The target is an HNH nuclease domain-containing protein from Gammaproteobacteria, possibly a single domain of a longer chain. The site of interest is a patch of strands and loops near its N-terminus.

Target sequence: MKIWKETKYEYYVVSNEGDVFNTKTETLLKLTPSKSNGYYKVTLSVKGGDSRTVEVHRLIAETFIERDESLKLVVDHIDGNPLNNHVDNLQWITQKENMAKAKNKRSWNRFTEEEKVQIIDAWNTGKYSYIGITSYFNQLWNRNTTRHSYTRIIKQA

The binder is a nanobody (VHH), numbered sequentially along its chain rather than by an antibody scheme.

Starting nanobody: DVQLVESGGGLVNPGGSLRLSCAASGRTSSLKTMGWFRQAPGKEREFVVAIRGGEIFADAVSLEGRFTISRDNAKNTVYLQINSLRPEDTAVYYCASSTRRLGWLPMKPGDYDYWGQGTLVTVSS

The predicted pose of the binder on its target:
């Protein structure tokens, strides 16, 4: 399902598929990879007639994915493709975790049966969103696992 | 023309769930967008969620996925599933619809041509 949400920038909305739309001009922004790092960037008009260039993956993650704002976090492309800005391919990680990911590759999608039960039980309380469950258990278990992995467990129950 | 009738409101405990319904009648074949707004006492009417074709339009992160819209085209009805209800969700909930394609984002009251009379949701404190 395609979902659109307002960003913190007036007149700009983003989709869970990585689109950026300007509601004032009614135009879909053309995404161009930066030569320096390969990330999509867009230039947004902000208050006072100024402009601001932002990374699309960060704009998407800030809009769709809850984070602990007390932590210094960066946005990671889970599959390693800097052009894949689908929300399911984005996650918040610390810089230390980002460096560790570059050195070590692990299966982030495996849960034990006990862990699956705990995920389902937390969902059934009604206290958590999908994003909230992901943040809660990643912190509890010291994991860096995608929201998709958690929602798959919940939807299969 | 088009008439919209909401139902399913009521009094619920915090943490509970409600499913609101909005049945559309009249010239419903021209409707492009259907959505939900709410108005708490003393506040402006605010956008909750909308559906247009296969696309969903949701408010910012503050709603945390607790509000899910669905549509039954055969019945010309949209539903609002509200989970994990909180006292601040207490409001009159309005169904709205539009025949127009104006505005890429159907998130403002002015984007909507038809309105229901509203259904009250009260979450006990």
């Amino acid at each position: 399902m395609k979902i659109w949400k307002e960003t913190k920038y007036e007149y700009y909305v983003v989709s869970n598929e990585g689109d950026v739309f300007n509601t004032k001009t009614e135009t879909l922004l053309k995404l161009t990879p930066s030569k320096s790092n390969g990330y999509y960037k867009v230039t947004l008009s902000v208050k006072g007639g100024d402009s601001r260039t932002v990374e699309v993956h960060r704009l998407i993650a800030e809009t769709f994915i809850e984070r602990d704002e007390s932590l210094k976090l960066v946005v990671d492309h889970i599959d390693g493709n800097p052009l894949n800005n689908h929300v399911d391919n984005l996650q918040w990680i610390t810089q230390k975790e980002n460096m560790a990911k570059a050195k070590n590759k692990r299966s982030w999608n495996r849960f034990t049966e006990e862990e699956k039960v705990q995920i389902i039980d937390a969902w059934n309380t009604g206290k958590y969103s999908y994003i909230g469950i992901t943040s809660y258990f990643n912190q509890l278990w010291n994991r860096n696992t995608t929201r998709h992995s958690y929602t798959r467990i919940i939807k299969q129950a | 023309d088009v008439q919209l009738v909401e139902s399913g409101g009521g009094l619920v405990n915090p943490g509970g769930s409600l499913r609101l319904s909005c049945a559309a009648s009249g010239r419903t074949s021209s409707l492009k967008t259907m959505g939900w707004f709410r108005q708490a006492p003393g506040k402006e009417r605010e956008f909750v969620v909308a559906i247009r074709g296969g696309e969903i339009f949701a408010d910012a992160v503050s709603l945390e996925g607790r509000f899910t819209i669905s549509r039954d085209n055969a019945k010309n009805t949209v539903y609002l599933q509200i989970n994990s209800l909180r006292p601040e969700d207490t409001a009159v909930y309005y169904c709205a619809s539009s025949t127009r394609r104006l505005g890429w984002l159907p998130m403002k009251p002015g984007d909507y041509d038809y309105w229901g009379q509203g259904t009250l949701v009260t979450v006990s404190s």

Every structure and binding outcome here is computed from models of the complex, not measured. Each variant is built on the best design so far, called the baseline. The first baseline is the starting nanobody, which has no reliable modelled position on the target.

Does A58G, in the binder's CDR2, compromise binding relative to the baseline?

Prediction: Yes, binding weakens. Glycine removes a methyl group and makes the backbone more flexible, but the nanobody finds no settled position with either residue, so contacts cannot explain the drop. The baseline stays.

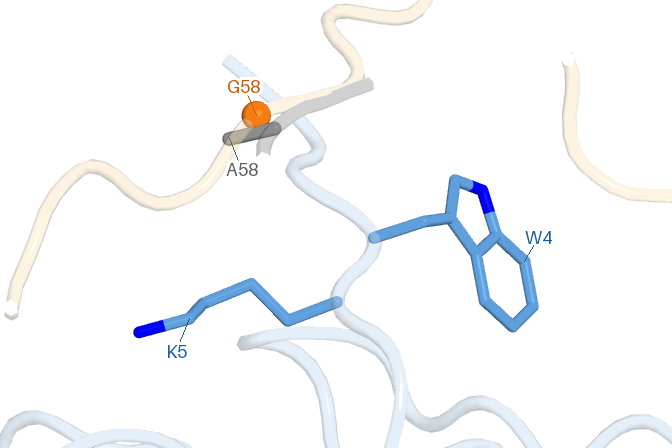
Binder substitution A58G near target W4 and K5, with the old side chain gray, the new one orange and target residues blue. Only one of the repeated predictions is pictured each time, with dashes for its possible hydrogen bonds; only those that persist from model to model count as bonds in the text.

True or false: G54S in CDR2, together with L105I in CDR3, strengthens binding to the target.

Prediction: True, binding improves, and a defined pose emerges. Binder S54 forms a backbone-to-backbone hydrogen bond with target K2, while I105 rests against target W4, V13 and F21, a hydrophobic patch that suits a nonpolar side chain. Either substitution could be responsible, and both enter the baseline.

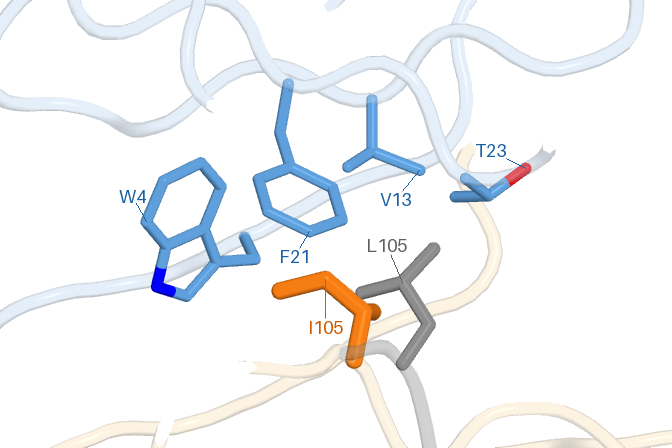
L105I beside target W4, V13, F21 and T23.

Could A58G, combined with R100H and W104F in CDR3, boost affinity for the target?

Prediction: Yes, it likely gives a large boost. The pose shifts. Where binder W104 only grazed target F21 and E26, the smaller F104 lies against the rings of target W4 and F21. Binder G58 keeps the backbone hydrogen bond to target W4 but drops the one to E6, and binder D59 gains a salt bridge with target K5. Position 100 makes no lasting contact before or after. The credit cannot be divided, though A58G, unfavorable alone earlier, is at least tolerated here. All three substitutions carry forward.

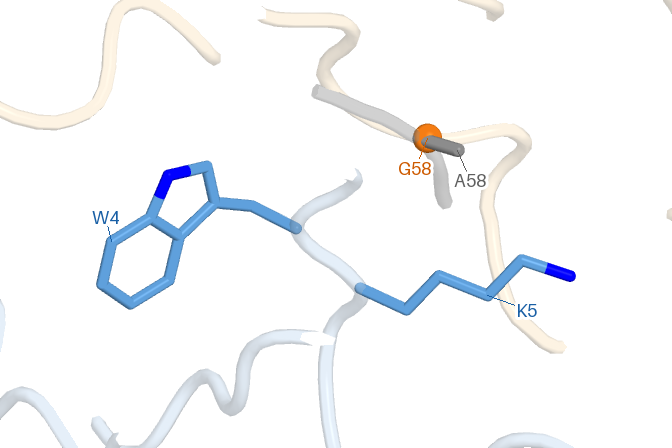
A58G beside target W4 and K5.

Should I prioritize E55S, in CDR2, when choosing which binders to make?

Prediction: No, deprioritize it; binding falls sharply. Binder E55 hydrogen-bonds to target W4, and with serine the model no longer places the nanobody reliably. Serine probably lacks the reach and the strong hydrogen-bond acceptor that glutamate supplies. The baseline keeps E55.

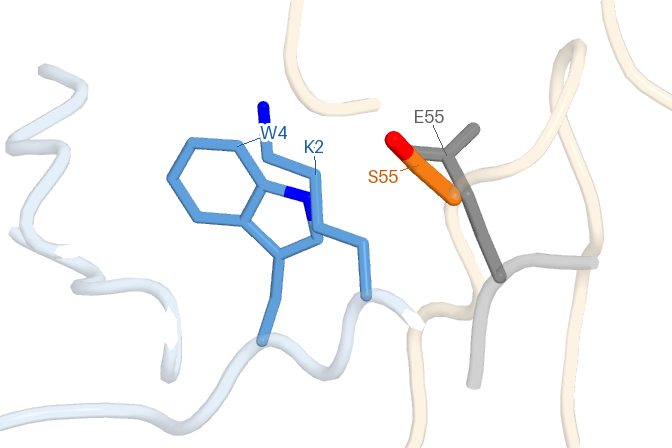
E55S beside target K2 and W4.

If a variant with F104L, I105W and M107L in CDR3 were made, would it lose grip on the target?

Prediction: Yes, its grip would loosen greatly. Binder L104 retains target F21 but loses W4, and L107 retains target E6 but loses V13. W105 touches the same target residues as isoleucine did: W4, V13, F21 and T23. The salt bridge from binder D59 to target K5 also disappears. Thinner hydrophobic packing may contribute, but no single substitution can be blamed, and none is kept.

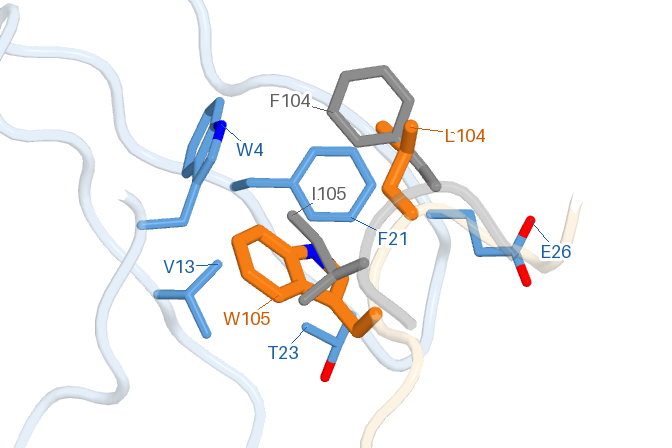
I105W and F104L among target W4, V13, F21, T23 and E26.

Does M107F compromise binding relative to the baseline?

Prediction: Yes, severely. Binder M107 lies against target E6 and V13, and phenylalanine extends that contact to W4 and K5. Meanwhile, binder F104 loses its packing on target W4 and F21. The rigid ring seems to gain its contacts at a neighbor's expense, where flexible methionine leaves room. M107 stays.

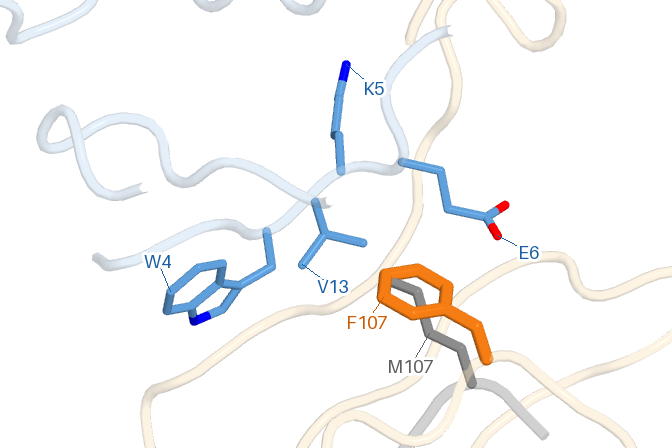
M107F beside target W4, K5, E6 and V13.

True or false: R52K and E55D in CDR2, together with I105L, strengthen binding.

Prediction: False; binding gets much weaker, and the nanobody has no dependable pose. Binder R52 had no lasting target contact, but E55 hydrogen-bonded to target W4 and I105 covered target W4, V13, F21 and T23. Each substitution looks conservative, yet aspartate shortens the acid's reach and leucine moves a branch point. Their effects cannot be separated here, and the baseline holds.

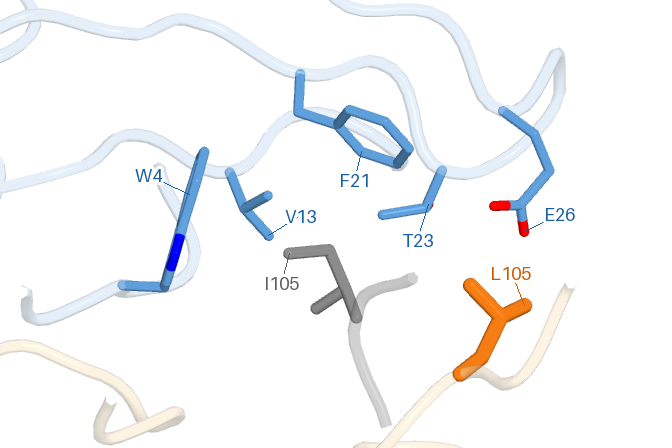
I105L, with the variant overlaid on the baseline pose, near target W4, V13, F21, T23 and E26.

Could S54V and D59Y, both in CDR2, boost affinity?

Prediction: No, they likely reduce it greatly. The pose becomes uncertain, leaving no clear counterpart to binder S54's backbone bond with target K2 or binder D59's salt bridge with target K5. Tyrosine has no negative charge to offer the lysine, and branched valine may constrain the loop, but either could be the cause. Neither is adopted.

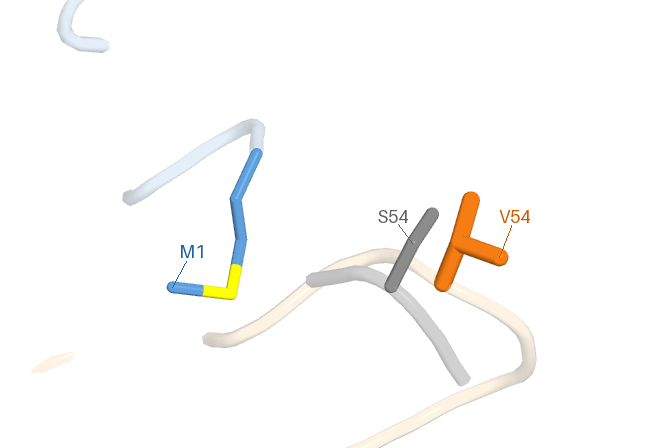
S54V beside target M1.

Should I prioritize a variant with I56V and D59G in CDR2 and F104I in CDR3?

Prediction: No, binding falls steeply. Binder V56 preserves isoleucine's contact with target M1 and its backbone bonds to target K2 and W4. However, G59 trades the salt bridge with target K5 for a glancing contact with E6, and I104 keeps target F21 but loses W4. Binder A60 gains a backbone hydrogen bond to target E6, and binder M107 reaches target K5, but these apparently do not compensate. The baseline is unchanged.

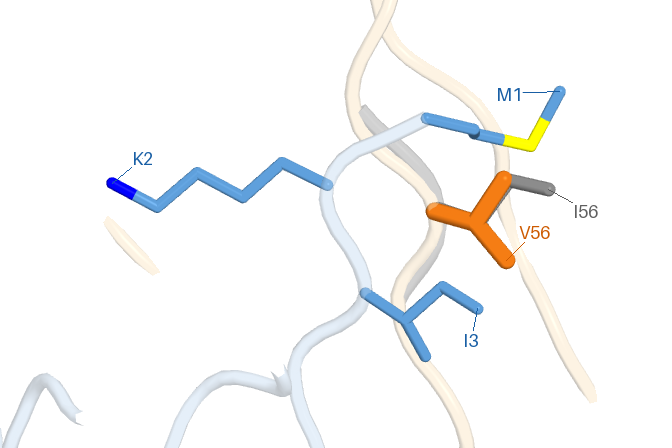
I56V beside target M1, K2 and I3.

If a variant with S54D, G58S and I105L were made, would it lose grip?

Prediction: Yes, its grip would be far looser. Binder D54 loses the backbone bond to target K2 and only brushes M1 and K2. S58 keeps the backbone bond to target W4, while L105 loses target T23. Binder D59 parts from target K5 and sits near target E6, where the like charges should repel. Any of these changes could contribute, and the variant is set aside.

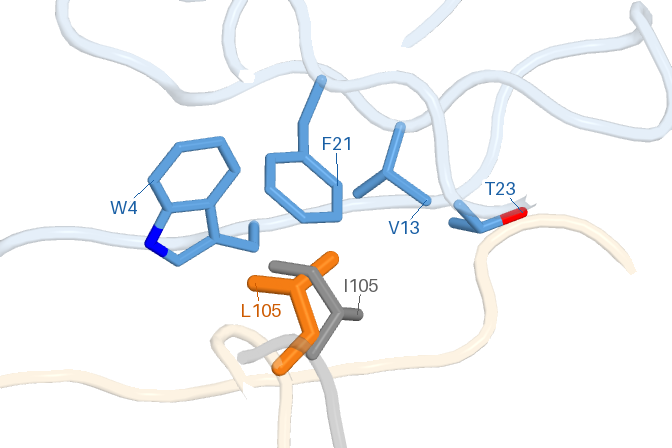
I105L beside target W4, V13, F21 and T23.

Do F104W and I105V compromise binding relative to the baseline?

Prediction: Yes, by a wide margin. Binder W104 touches target F21 but not W4, the shorter V105 no longer reaches target T23, and binder D59 loses its salt bridge with target K5. Like leucine and isoleucine at 104, tryptophan misses target W4, which suggests phenylalanine fits best, although position 104 never changes alone. The baseline stands.

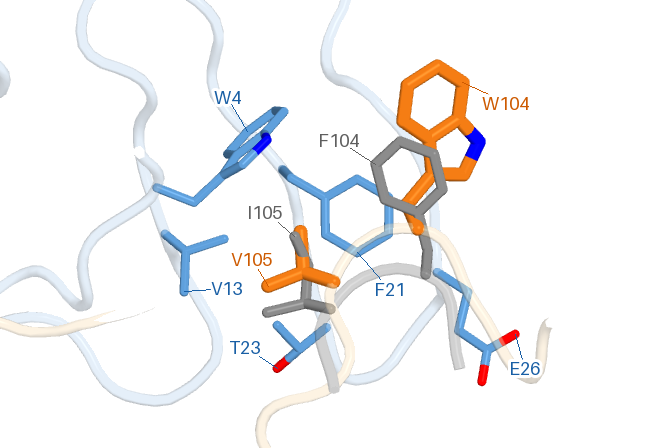
I105V and F104W among target W4, V13, F21, T23 and E26.

True or false: I105L on its own strengthens binding.

Prediction: False; binding gets much weaker. Binder L105 still meets target W4, V13 and F21 but loses T23, and binder M107 comes away from target E6. Leucine and isoleucine are isomers, so shape seems to matter here beyond hydrophobicity. This substitution may also account for much of the loss in the earlier variants that contain it. It is not kept.

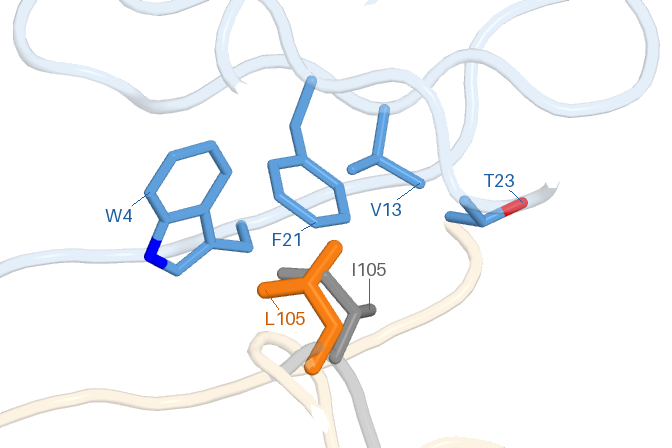
I105L beside target W4, V13, F21 and T23.

Could E55Q, I56V and I105V together boost affinity?

Prediction: No, they likely cut it sharply, and no trustworthy pose remains. In the baseline, binder E55 and I56 hydrogen-bond to the target's N-terminal stretch, while I105 covers the hydrophobic patch. Glutamine keeps glutamate's length but removes its charge, and each valine trims away a carbon. The individual costs are unknown, and all three are dropped.

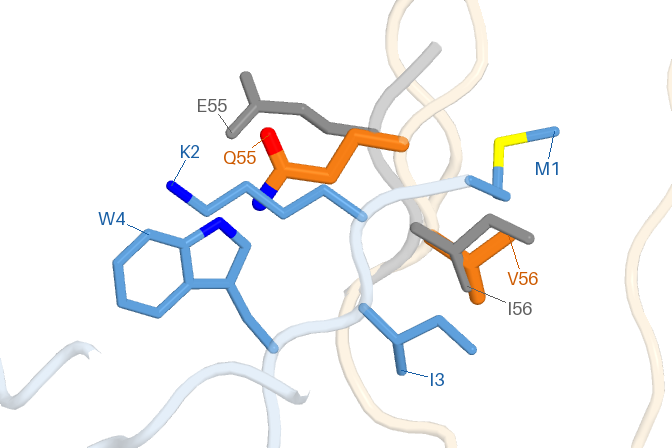
I56V and E55Q, with the variant overlaid on the baseline pose, near target M1, K2, I3 and W4.

Should I prioritize E55Y?

Prediction: No, binding falls a long way. The model again cannot place the nanobody with confidence once binder E55, a hydrogen-bond partner of target W4, is replaced. Serine and tyrosine each fare badly alone, and aspartate and glutamine do so in combinations, suggesting that this position needs both glutamate's length and its charge. E55 remains.

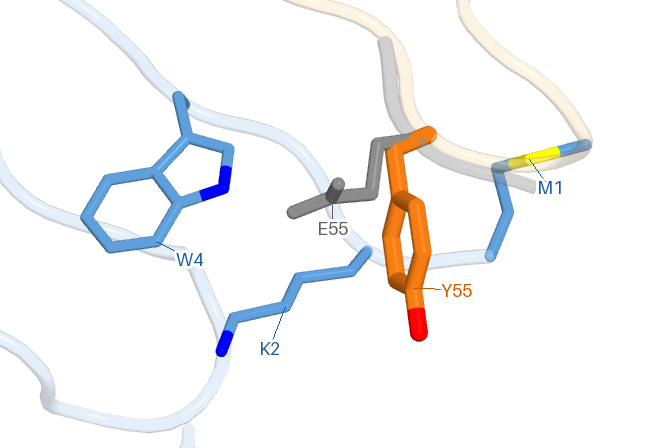
E55Y, with the variant overlaid on the baseline pose, near target M1, K2 and W4.

If a variant with G58D, I105S and M107W were made, would it lose grip?

Prediction: Yes, its grip would slacken considerably. Binder D58 keeps the backbone bond to target W4 and adds contact with K5, and W107 spreads from target E6 and V13 onto W4 and K5. But the small, polar S105 has no lasting hold on the target. Binder S54's bond to target K2 and binder D59's salt bridge with target K5 also go. Uncovering the hydrophobic patch at 105 is plausibly part of the cost. The baseline stays.

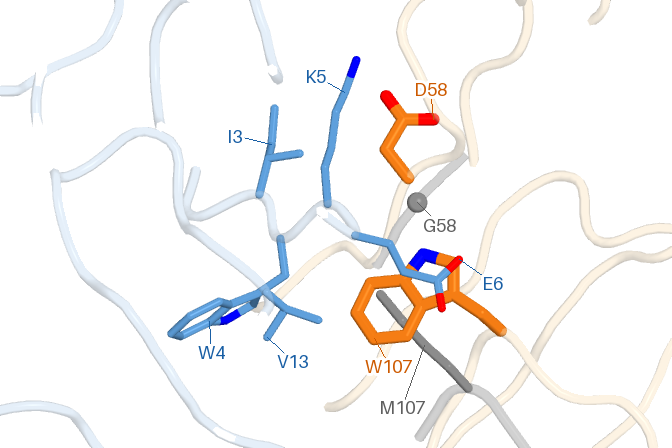
M107W and G58D among target I3, W4, K5, E6 and V13.

Does I105W on its own compromise binding relative to the baseline?

Prediction: No, it is an improvement. Binder W105 keeps target W4, V13 and T23, gives up F21, and extends to K5 and E6. Binder F104 adds packing on target V13 and a backbone hydrogen bond to target E26, and binder E55 now lies against target K2. The broad indole ring appears to cover the site well enough to outweigh losing binder S54's bond to target K2 and binder M107's contact with target E6. The earlier drop with I105W therefore probably reflects its companions, F104L and M107L. This variant becomes the baseline.

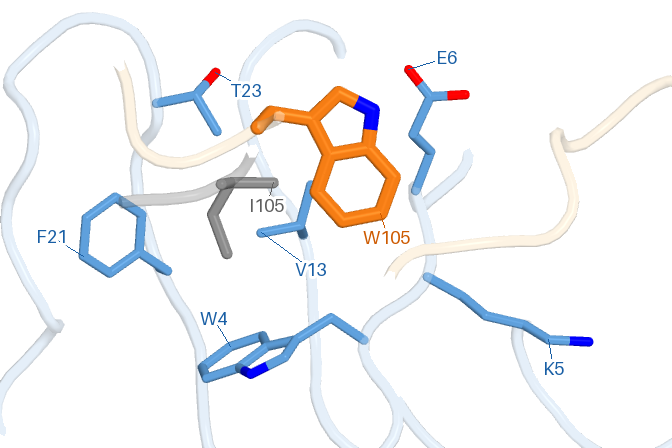
I105W beside target W4, K5, E6, V13, F21 and T23.

The best design overall carries G54S, A58G, R100H, W104F and L105W relative to the start. It has a confidently modelled interface and is predicted to bind far better than the starting nanobody.

Final nanobody: DVQLVESGGGLVNPGGSLRLSCAASGRTSSLKTMGWFRQAPGKEREFVVAIRGSEIFGDAVSLEGRFTISRDNAKNTVYLQINSLRPEDTAVYYCASSTHRLGFWPMKPGDYDYWGQGTLVTVSS

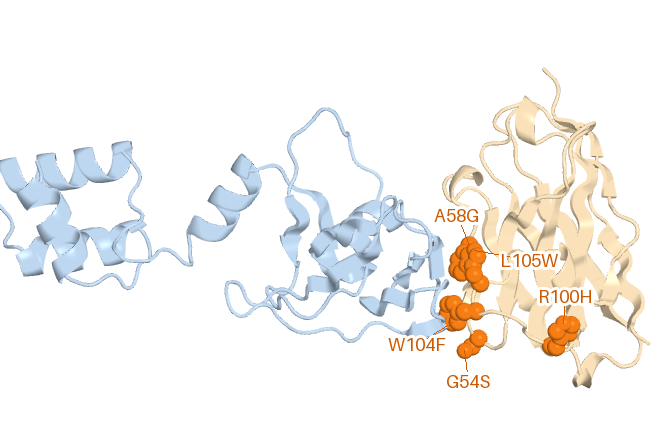
The final complex, with the target pale blue, the binder pale orange and side chains that differ from the start as orange spheres.

The predictions favor a binder that surrounds target W4 with both CDR2 and CDR3. In CDR2, the backbone of I56 pairs with target K2 and W4, and that of G58 with W4, while I56 packs on target M1 and I3 and F57 on target W4. Glutamate is favored at binder position 55 for its hydrogen bond to target W4, and aspartate at 59 for its salt bridge with target K5. Framework residue V61 adds contact with target E6.

In CDR3, the models favor phenylalanine at 104, against target W4, V13 and F21, and tryptophan at 105, spanning target W4, K5, E6, V13 and T23. Isoleucine is the runner-up at 105. They disfavor replacing E55, putting leucine at 105, or crowding F104 with an aromatic ring at 107, even though M107 makes no steady target contact in the final model. On weaker evidence, from combined substitutions, they also argue against small side chains at 105, replacing F104, or removing the charge at 59.